Mutating a nanobody against deoxyuridine 5'-triphosphate nucleotidohydrolase

The target was deoxyuridine 5'-triphosphate nucleotidohydrolase: MPVESSCSIKFAKLSEKAFAPVRGSVQAAGYDLKSAYEYVIPGRGKELVKTDLQIQVPDGTYGRVAPRSGLAWKNHIDVGAGVIDADYRGNVGVVMFNHSDSDFKISPGDRVAQLICEKIAYPDLVEVKTLDSTERGDGGFGSTGTN

The starting nanobody, numbered sequentially along its chain, was: QVQLVESGGGLVQAGDSLRLSCAASGRTSGFQAMGWFRQALGKEREFVAVIEFNPEFTYYTDSVKGRFTISRDNAKNTVYLQMNSLKPEDTAVYYCARLRVLLYSKSDLEDFADYWGQGTQVTVSS

Backbone model:
Amino acid sequence: MPVESSCSIKFAKLSEKAFAPVRGSVQAAGYDLKSAYEYVIPGRGKELVKTDLQIQVPDGTYGRVAPRSGLAWKNHIDVGAGVIDADYRGNVGVVMFNHSDSDFKISPGDRVAQLICEKIAYPDLVEVKTLDSTERGDGGFGSTGTN
Amino acid sequence: QVQLVESGGGLVQAGDSLRLSCAASGRTSGFQAMGWFRQALGKEREFVAVIEFNPEFTYYTDSVKGRFTISRDNAKNTVYLQMNSLKPEDTAVYYCARLRVLLYSKSDLEDFADYWGQGTQVTVSS
């Protein structure tokens, strides 16, 4: 019985330098994205790291490029942007900020981020004059009113 | 500093073809992509076609797909837009742009353009 038969990510390599995404464990939230090239991210600077991958996420999802915990904790690496629209077919890049004072080197094949497919809704926008009240909106314990 | 010069615009009949050229001069190393955008009278500027260089990838707005082809001549630092089967709704000023990155969304492409040409008018009469 296939666990993922109803849901898959399609990917294509734009060059021979690309590395396939890798899920580190069966229950990992995301797929590790690997750098196709060498980079040096200056201290206090940023860089766009190319994967040379195209991605097609499942219907009803979008792709989120998220940081890897180890790089964030150990190396002060943050990932910016990262909202991949379902119809985007360009090169998947990782916007990486280096919050340390030291340069950070990336080699080809290094795991620089993770790709998460997140379920999303596409609701119609409806403008109204007022919004419905909620139980939170009826003034809870945070109210300072004496009346 | 980068200069972009468009050429090849003009007045044509519906169904005709035109080829636009965009010559880049100045510092050209490190380019990520170049593209064509257009602005019809009274409308916002919209992307038309983009070519990313390394690796090469081309990307088109839906209304021109199959009719327009973007290409690059590396030796001349020139990008072309071959426009076939032109329609009156293709009438616009066409701008060449250099893009530093390509990210995530069709609607964001203009945000990554950091150099623009002066524009060349294309007019398609019915």

All structures and binding outcomes here were computed, and none was measured.

The first candidate, K106L in the nanobody's CDR3, was predicted to be tolerated. The lysine had formed a salt bridge with target D87, whereas leucine only grazed D85 and D87, so that charge pair appeared dispensable. With no gain, the starting design remained the incumbent, the best design so far.

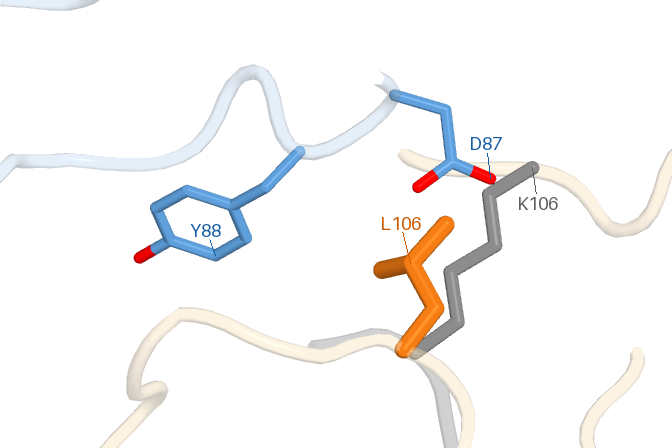
K106L beside target D87 and Y88, with the old side chain in gray, the new one in orange and target residues in blue. Here and below, any dashes link polar atoms that lie close in one sampled model; a bond that most other predictions lack is treated as absent in the text.

Y104P, also in CDR3, was predicted to be severely damaging. The tyrosine had nestled against target V65, A81 through I84 and G93, hydrogen bonding to the backbones of D85 and G93. The mutant could not be placed reliably. Proline lacks both a long side chain and a backbone NH, and either loss could have mattered.

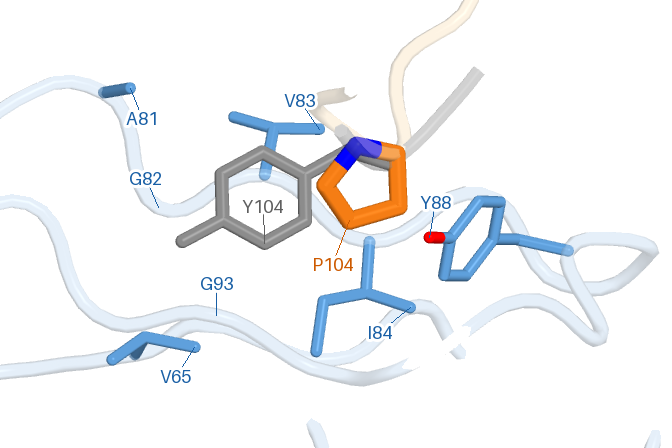
Y104P among target V65, A81 through I84, Y88 and G93.

With L103W, predicted affinity was lower. This CDR3 leucine had rested on V95 in a target strand, and the tryptophan version yielded no dependable complex. The indole may have been too large for the space.

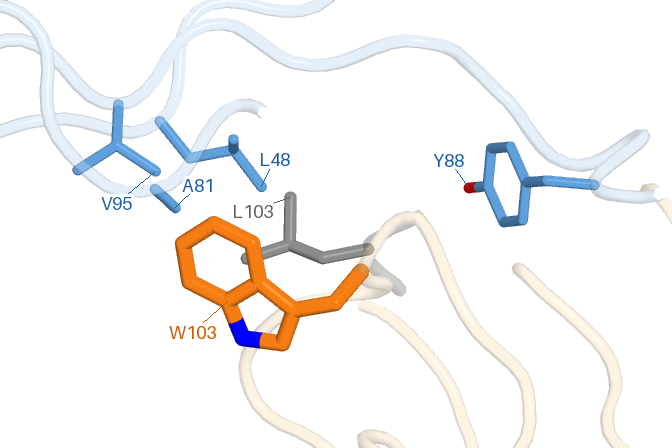
L103W near target L48, A81, Y88 and V95.

K106P left predicted binding about the same, and the incumbent stayed. Proline traded the salt bridge for simple contact with target D87, again suggesting that the charge was optional.

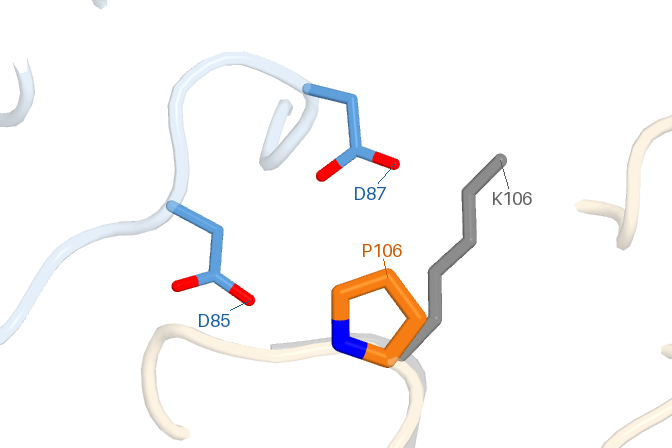
K106P near target D85 and D87.

The next candidate combined P55M and F57N in CDR2 with V101W and L102F in CDR3, and was predicted to bind far more weakly. In the incumbent, P55 lay against target L14, S15 and D52, F57 against R89 and G90, and V101 against L48, while L102 made a backbone hydrogen bond to Y88. No credible binding mode emerged, and no single mutation could be blamed.

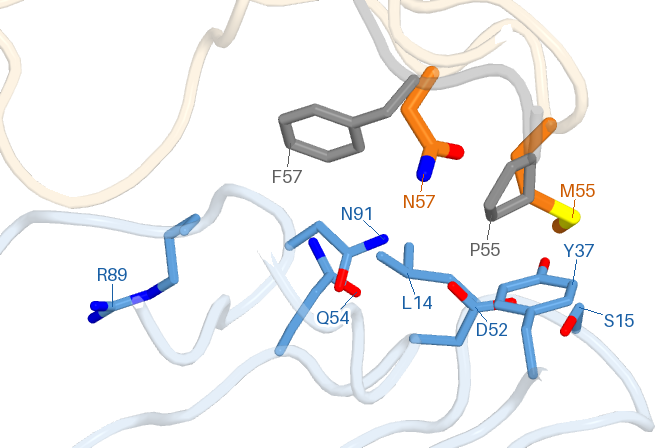
P55M and F57N laid onto the earlier pose, near target L14, S15, D52, Q54 and R89.

Y104M with K106N was predicted to be tolerated but did not displace the incumbent. Methionine kept the backbone bond to target D85 and most of the tyrosine's packing, losing the A81 contact and the hydrogen bond to G93. Asparagine bonded to the backbone of target D87. Elsewhere, nanobody E52 reached target N91, and L103 exchanged its V95 contact for a backbone bond to Y88. Position 104 thus seemed to need hydrophobic bulk and an ordinary backbone more than an aromatic ring.

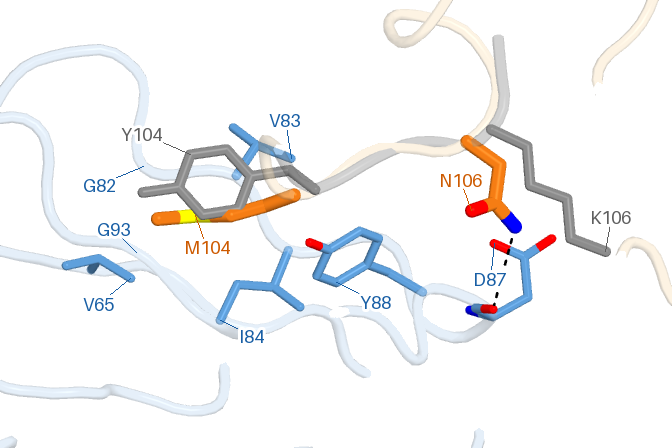
Y104M and K106N among target V65, G82 through I84, D87, Y88 and G93.

Together, N54H and Y59F in CDR2 and R100P and K106L in CDR3 were predicted to strengthen binding, and this candidate became the incumbent. Histidine kept the backbone hydrogen bond to target K50. F59 settled against target R89, which tyrosine had only brushed, perhaps because the ring fitted closer without its hydroxyl. Neither residue at 100 touched the target steadily, and L106 again gave up the salt bridge. K106L alone had been neutral, but the credit could not be divided further.

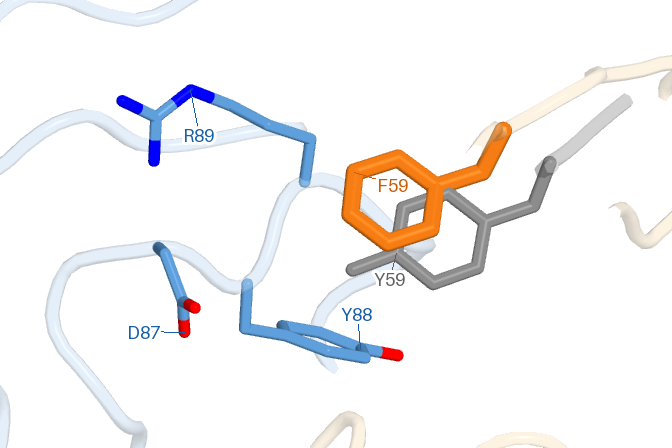
Y59F beside target D87, Y88 and R89.

P55T with L106M was inferior by the score. Threonine held target L14 but lost proline's contacts with S15 and D52, while methionine reached Y88. Nanobody H54 switched from target K50 to Y37, and E52 lost its salt bridge with K50. Removing the rigid proline may have let CDR2 shift, although the two mutations were not separated.

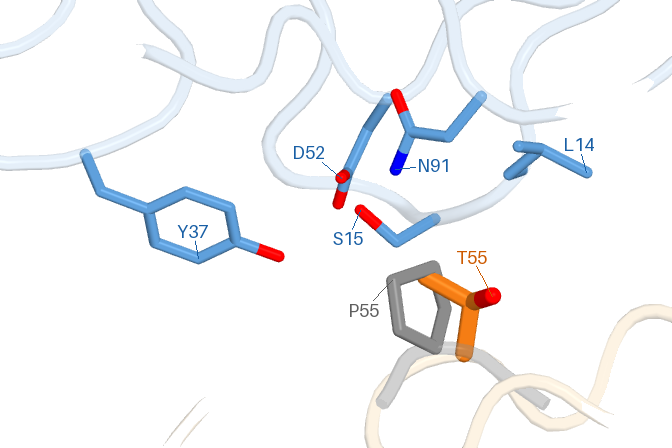
P55T near target L14, S15, Y37, D52 and N91.

Predicted affinity was much lower for S105W. The CDR3 serine had hydrogen bonded to target D85, and the mutant had no trustworthy placement. Tryptophan probably crowded a spot suited to a small hydroxyl.

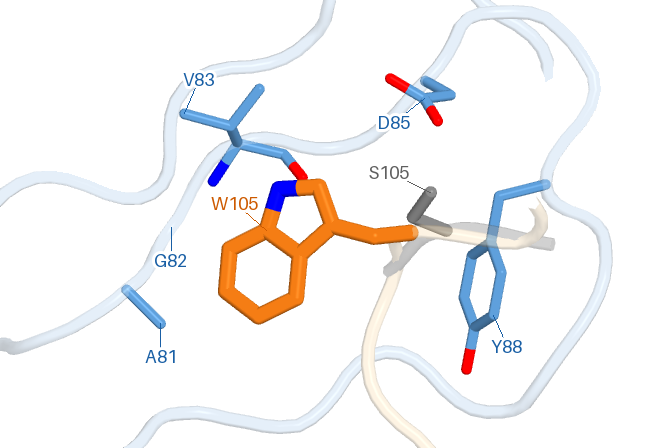
S105W near target A81 through V83, D85 and Y88.

Q32Y in CDR1, combined with L102N, L103F and S105Y, was predicted to be very damaging. The original residues had hydrogen bonded to target K50 and Y88, leaned on V95 and bonded to D85, respectively. The new complex was too uncertain to interpret, though aromatics at 103 and 105 recalled the earlier tryptophan results.

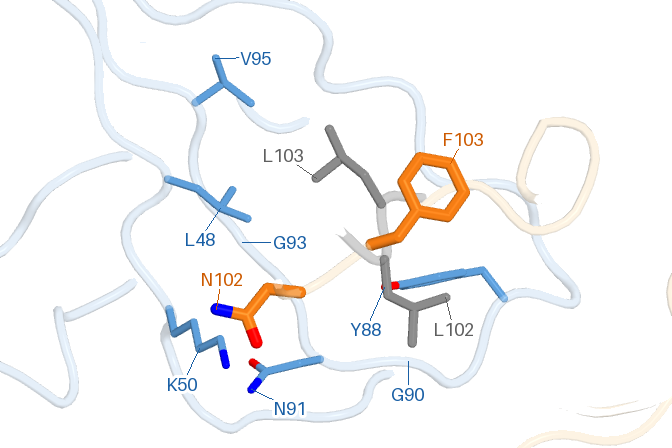
L103F and L102N laid onto the earlier pose, near target L48, K50, Y88 and V95.

A33G with F57S was predicted to weaken binding. CDR1 position 33 had no stable target contact either way. F57 had covered target L14, Q54, R89 and G90, whereas serine only skimmed L14. Nanobody F59 gained contact with G90 and L102 with Y88, but E52 lost its salt bridge to target K50. Serine may have been too short to replace the ring's contacts, and glycine may also have loosened CDR1.

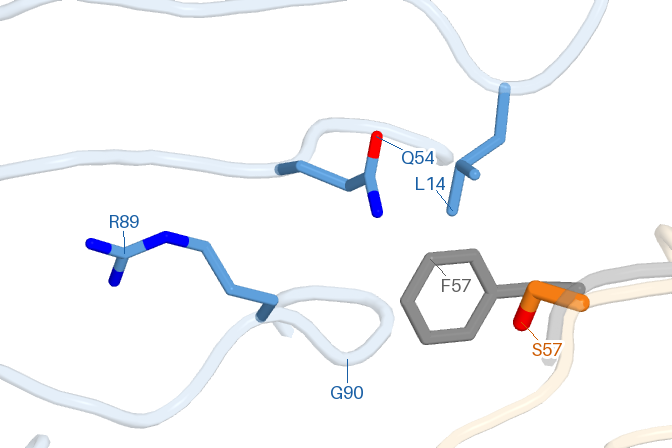
F57S near target L14, Q54, R89 and G90.

A candidate carrying P55G, V101L, L102V and S105T was far inferior by the score and gave no convincing complex. The CDR3 mutations were chemically mild but altered residues touching target L48, Y88 and D85. Glycine removed the proline ring from beside target L14, S15 and D52 and probably made CDR2 more flexible. Any of these could have contributed.

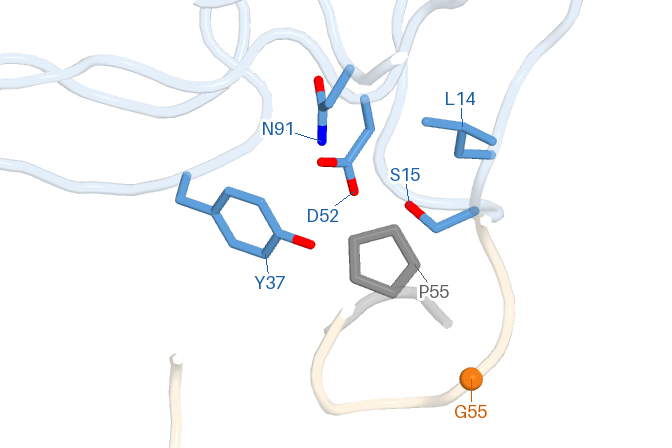
P55G laid onto the earlier pose, near target L14, S15, Y37, D52 and N91.

F57N alone was predicted to be advantageous and was carried forward. Asparagine kept the contact with target L14 and replaced the ring's other packing with hydrogen bonds to Q54 and the R89 backbone. Nanobody E52 gave up its salt bridge to target K50, instead lying against G90 and N91 and bonding to the N91 backbone. The amide apparently reached polar partners that serine could not. A mutation from a poor combination could therefore still help by itself.

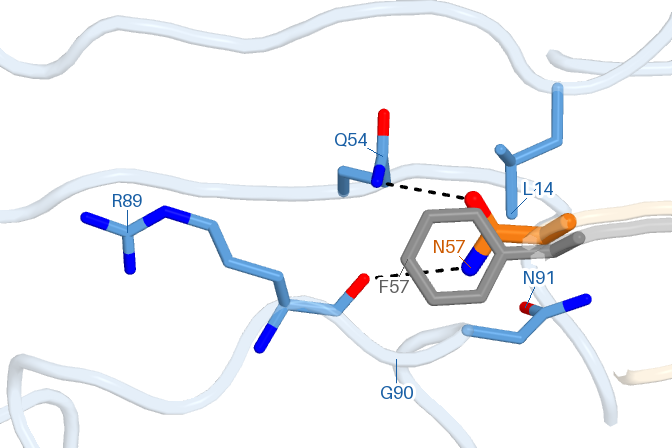
F57N among target L14, Q54, R89, G90 and N91.

The combination of F59K, Y104P, L106I and S107T was predicted to weaken binding sharply, with no reliable placement. In the incumbent, F59 touched target R89 and G90, L106 now touched D87 and Y88, and S107 lay at the fringe of D85. Y104P had been severely damaging alone and could have accounted for the result, leaving the others unjudged.

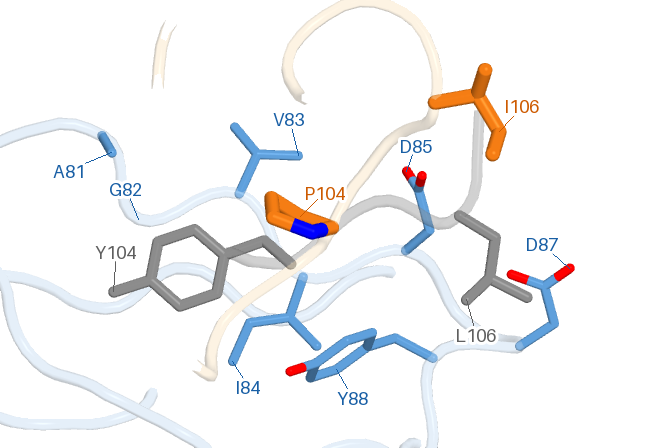
Y104P and L106I near target A81 through D85, D87 and Y88.

P55K was predicted to bind much more weakly. The proline's fit against target L14, S15 and D52 gave way to an uncertain complex. Although D52 offered an opposite charge, a compact ring that restrains the backbone seemed to matter more.

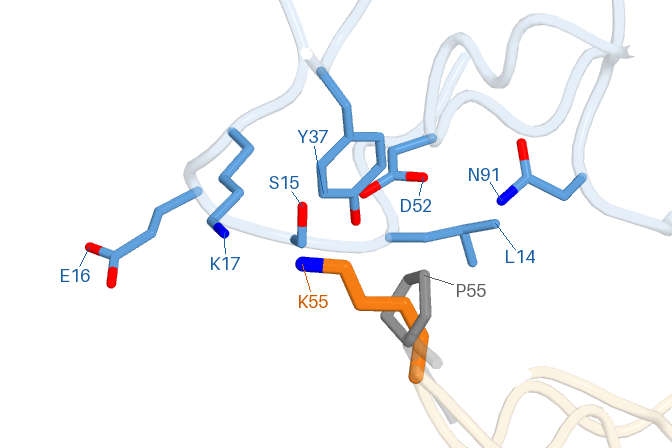
P55K laid onto the earlier pose, near target L14 through K17, Y37 and D52.

For P55I with L106R, predicted affinity was also far lower, and no binding mode could be trusted. Isoleucine preserved hydrophobicity beside target L14, and arginine restored a positive charge where leucine had met target D87 and Y88. Since position 106 had accepted varied residues, including lysine, losing the proline was the likelier cause.

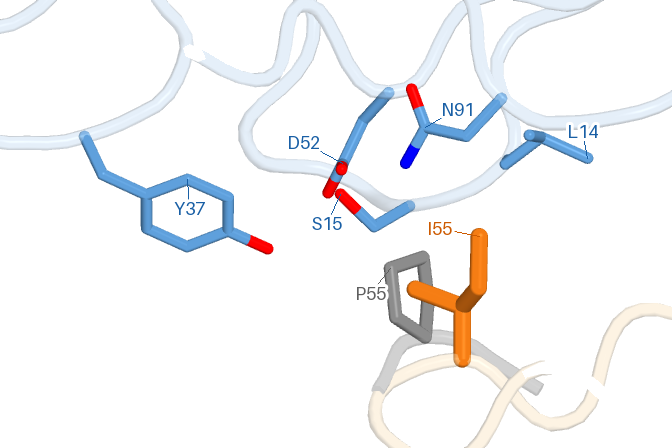
P55I near target L14, S15, Y37, D52 and N91.

T58S in CDR2 with L109F in CDR3 was predicted to bind more tightly and became the incumbent. Position 58 made no lasting target contact before or after. Phenylalanine reached target Y88, which leucine had not steadily touched, while nanobody Y104 lost its packing against G93. The new aromatic contact was a plausible source of the gain, but it was not tested alone.

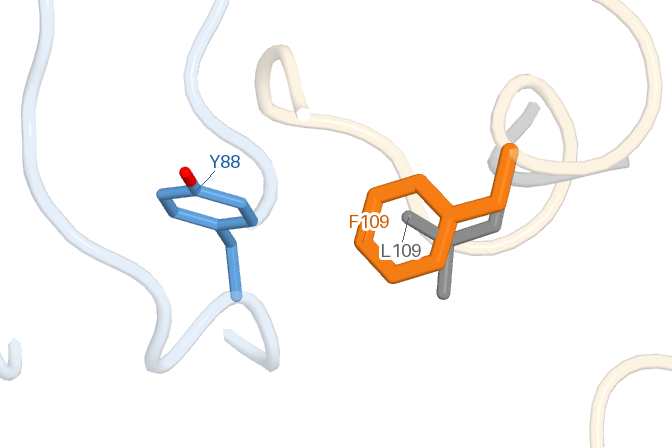
L109F beside target Y88.

Q32L, F59W, S105L and F109L together were predicted to be strongly damaging, leaving no dependable complex. Q32 had only grazed target K50 by then, but F59 had lain along Y88, R89 and G90, S105 had bonded to D85, and F109 had met Y88. A larger ring at 59, a lost hydroxyl at 105 and a lost ring at 109 were all possible causes.

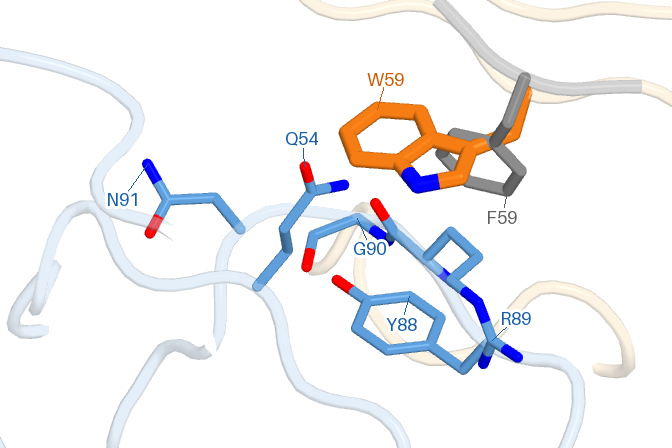
F59W laid onto the earlier pose, near target Q54 and Y88 through N91.

The best design was the T58S and L109F candidate, which also inherited N54H, F57N, Y59F, R100P and K106L. It was far superior to the start by the score, with a confidently predicted interface. Its sequence was: QVQLVESGGGLVQAGDSLRLSCAASGRTSGFQAMGWFRQALGKEREFVAVIEFHPENSFYTDSVKGRFTISRDNAKNTVYLQMNSLKPEDTAVYYCARLPVLLYSLSDFEDFADYWGQGTQVTVSS

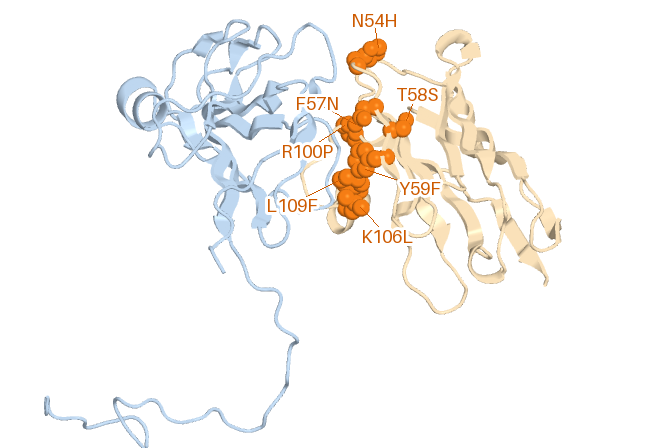
The final complex, with the target in pale blue, the nanobody in pale orange and side chains that differ from the start as orange spheres.

In CDR3, the predictions favored a sizeable hydrophobic residue at 104, tyrosine or methionine, against target V65 and G82 through I84, with its backbone bonded to D85. Around it they favored a small serine at 105 for D85 and leucine at 103 for V95. V101 and L102 retained their contacts with target L48 and Y88 but were never varied alone. Position 106 was permissive and needed no charge.

In CDR2, the predictions favored proline at 55 against target L14, S15 and D52, and asparagine at 57 to bond with the R89 backbone. E52 and H54 supplied hydrogen bonds to target N91 and K50. Phenylalanines at 59 and 109, both touching target Y88, arrived in favorable combinations. Overall, close fit and backbone hydrogen bonds appeared to count for more than salt bridges. The predictions argued against replacing P55, putting proline at 104, or placing bulky aromatics at 103 or 105.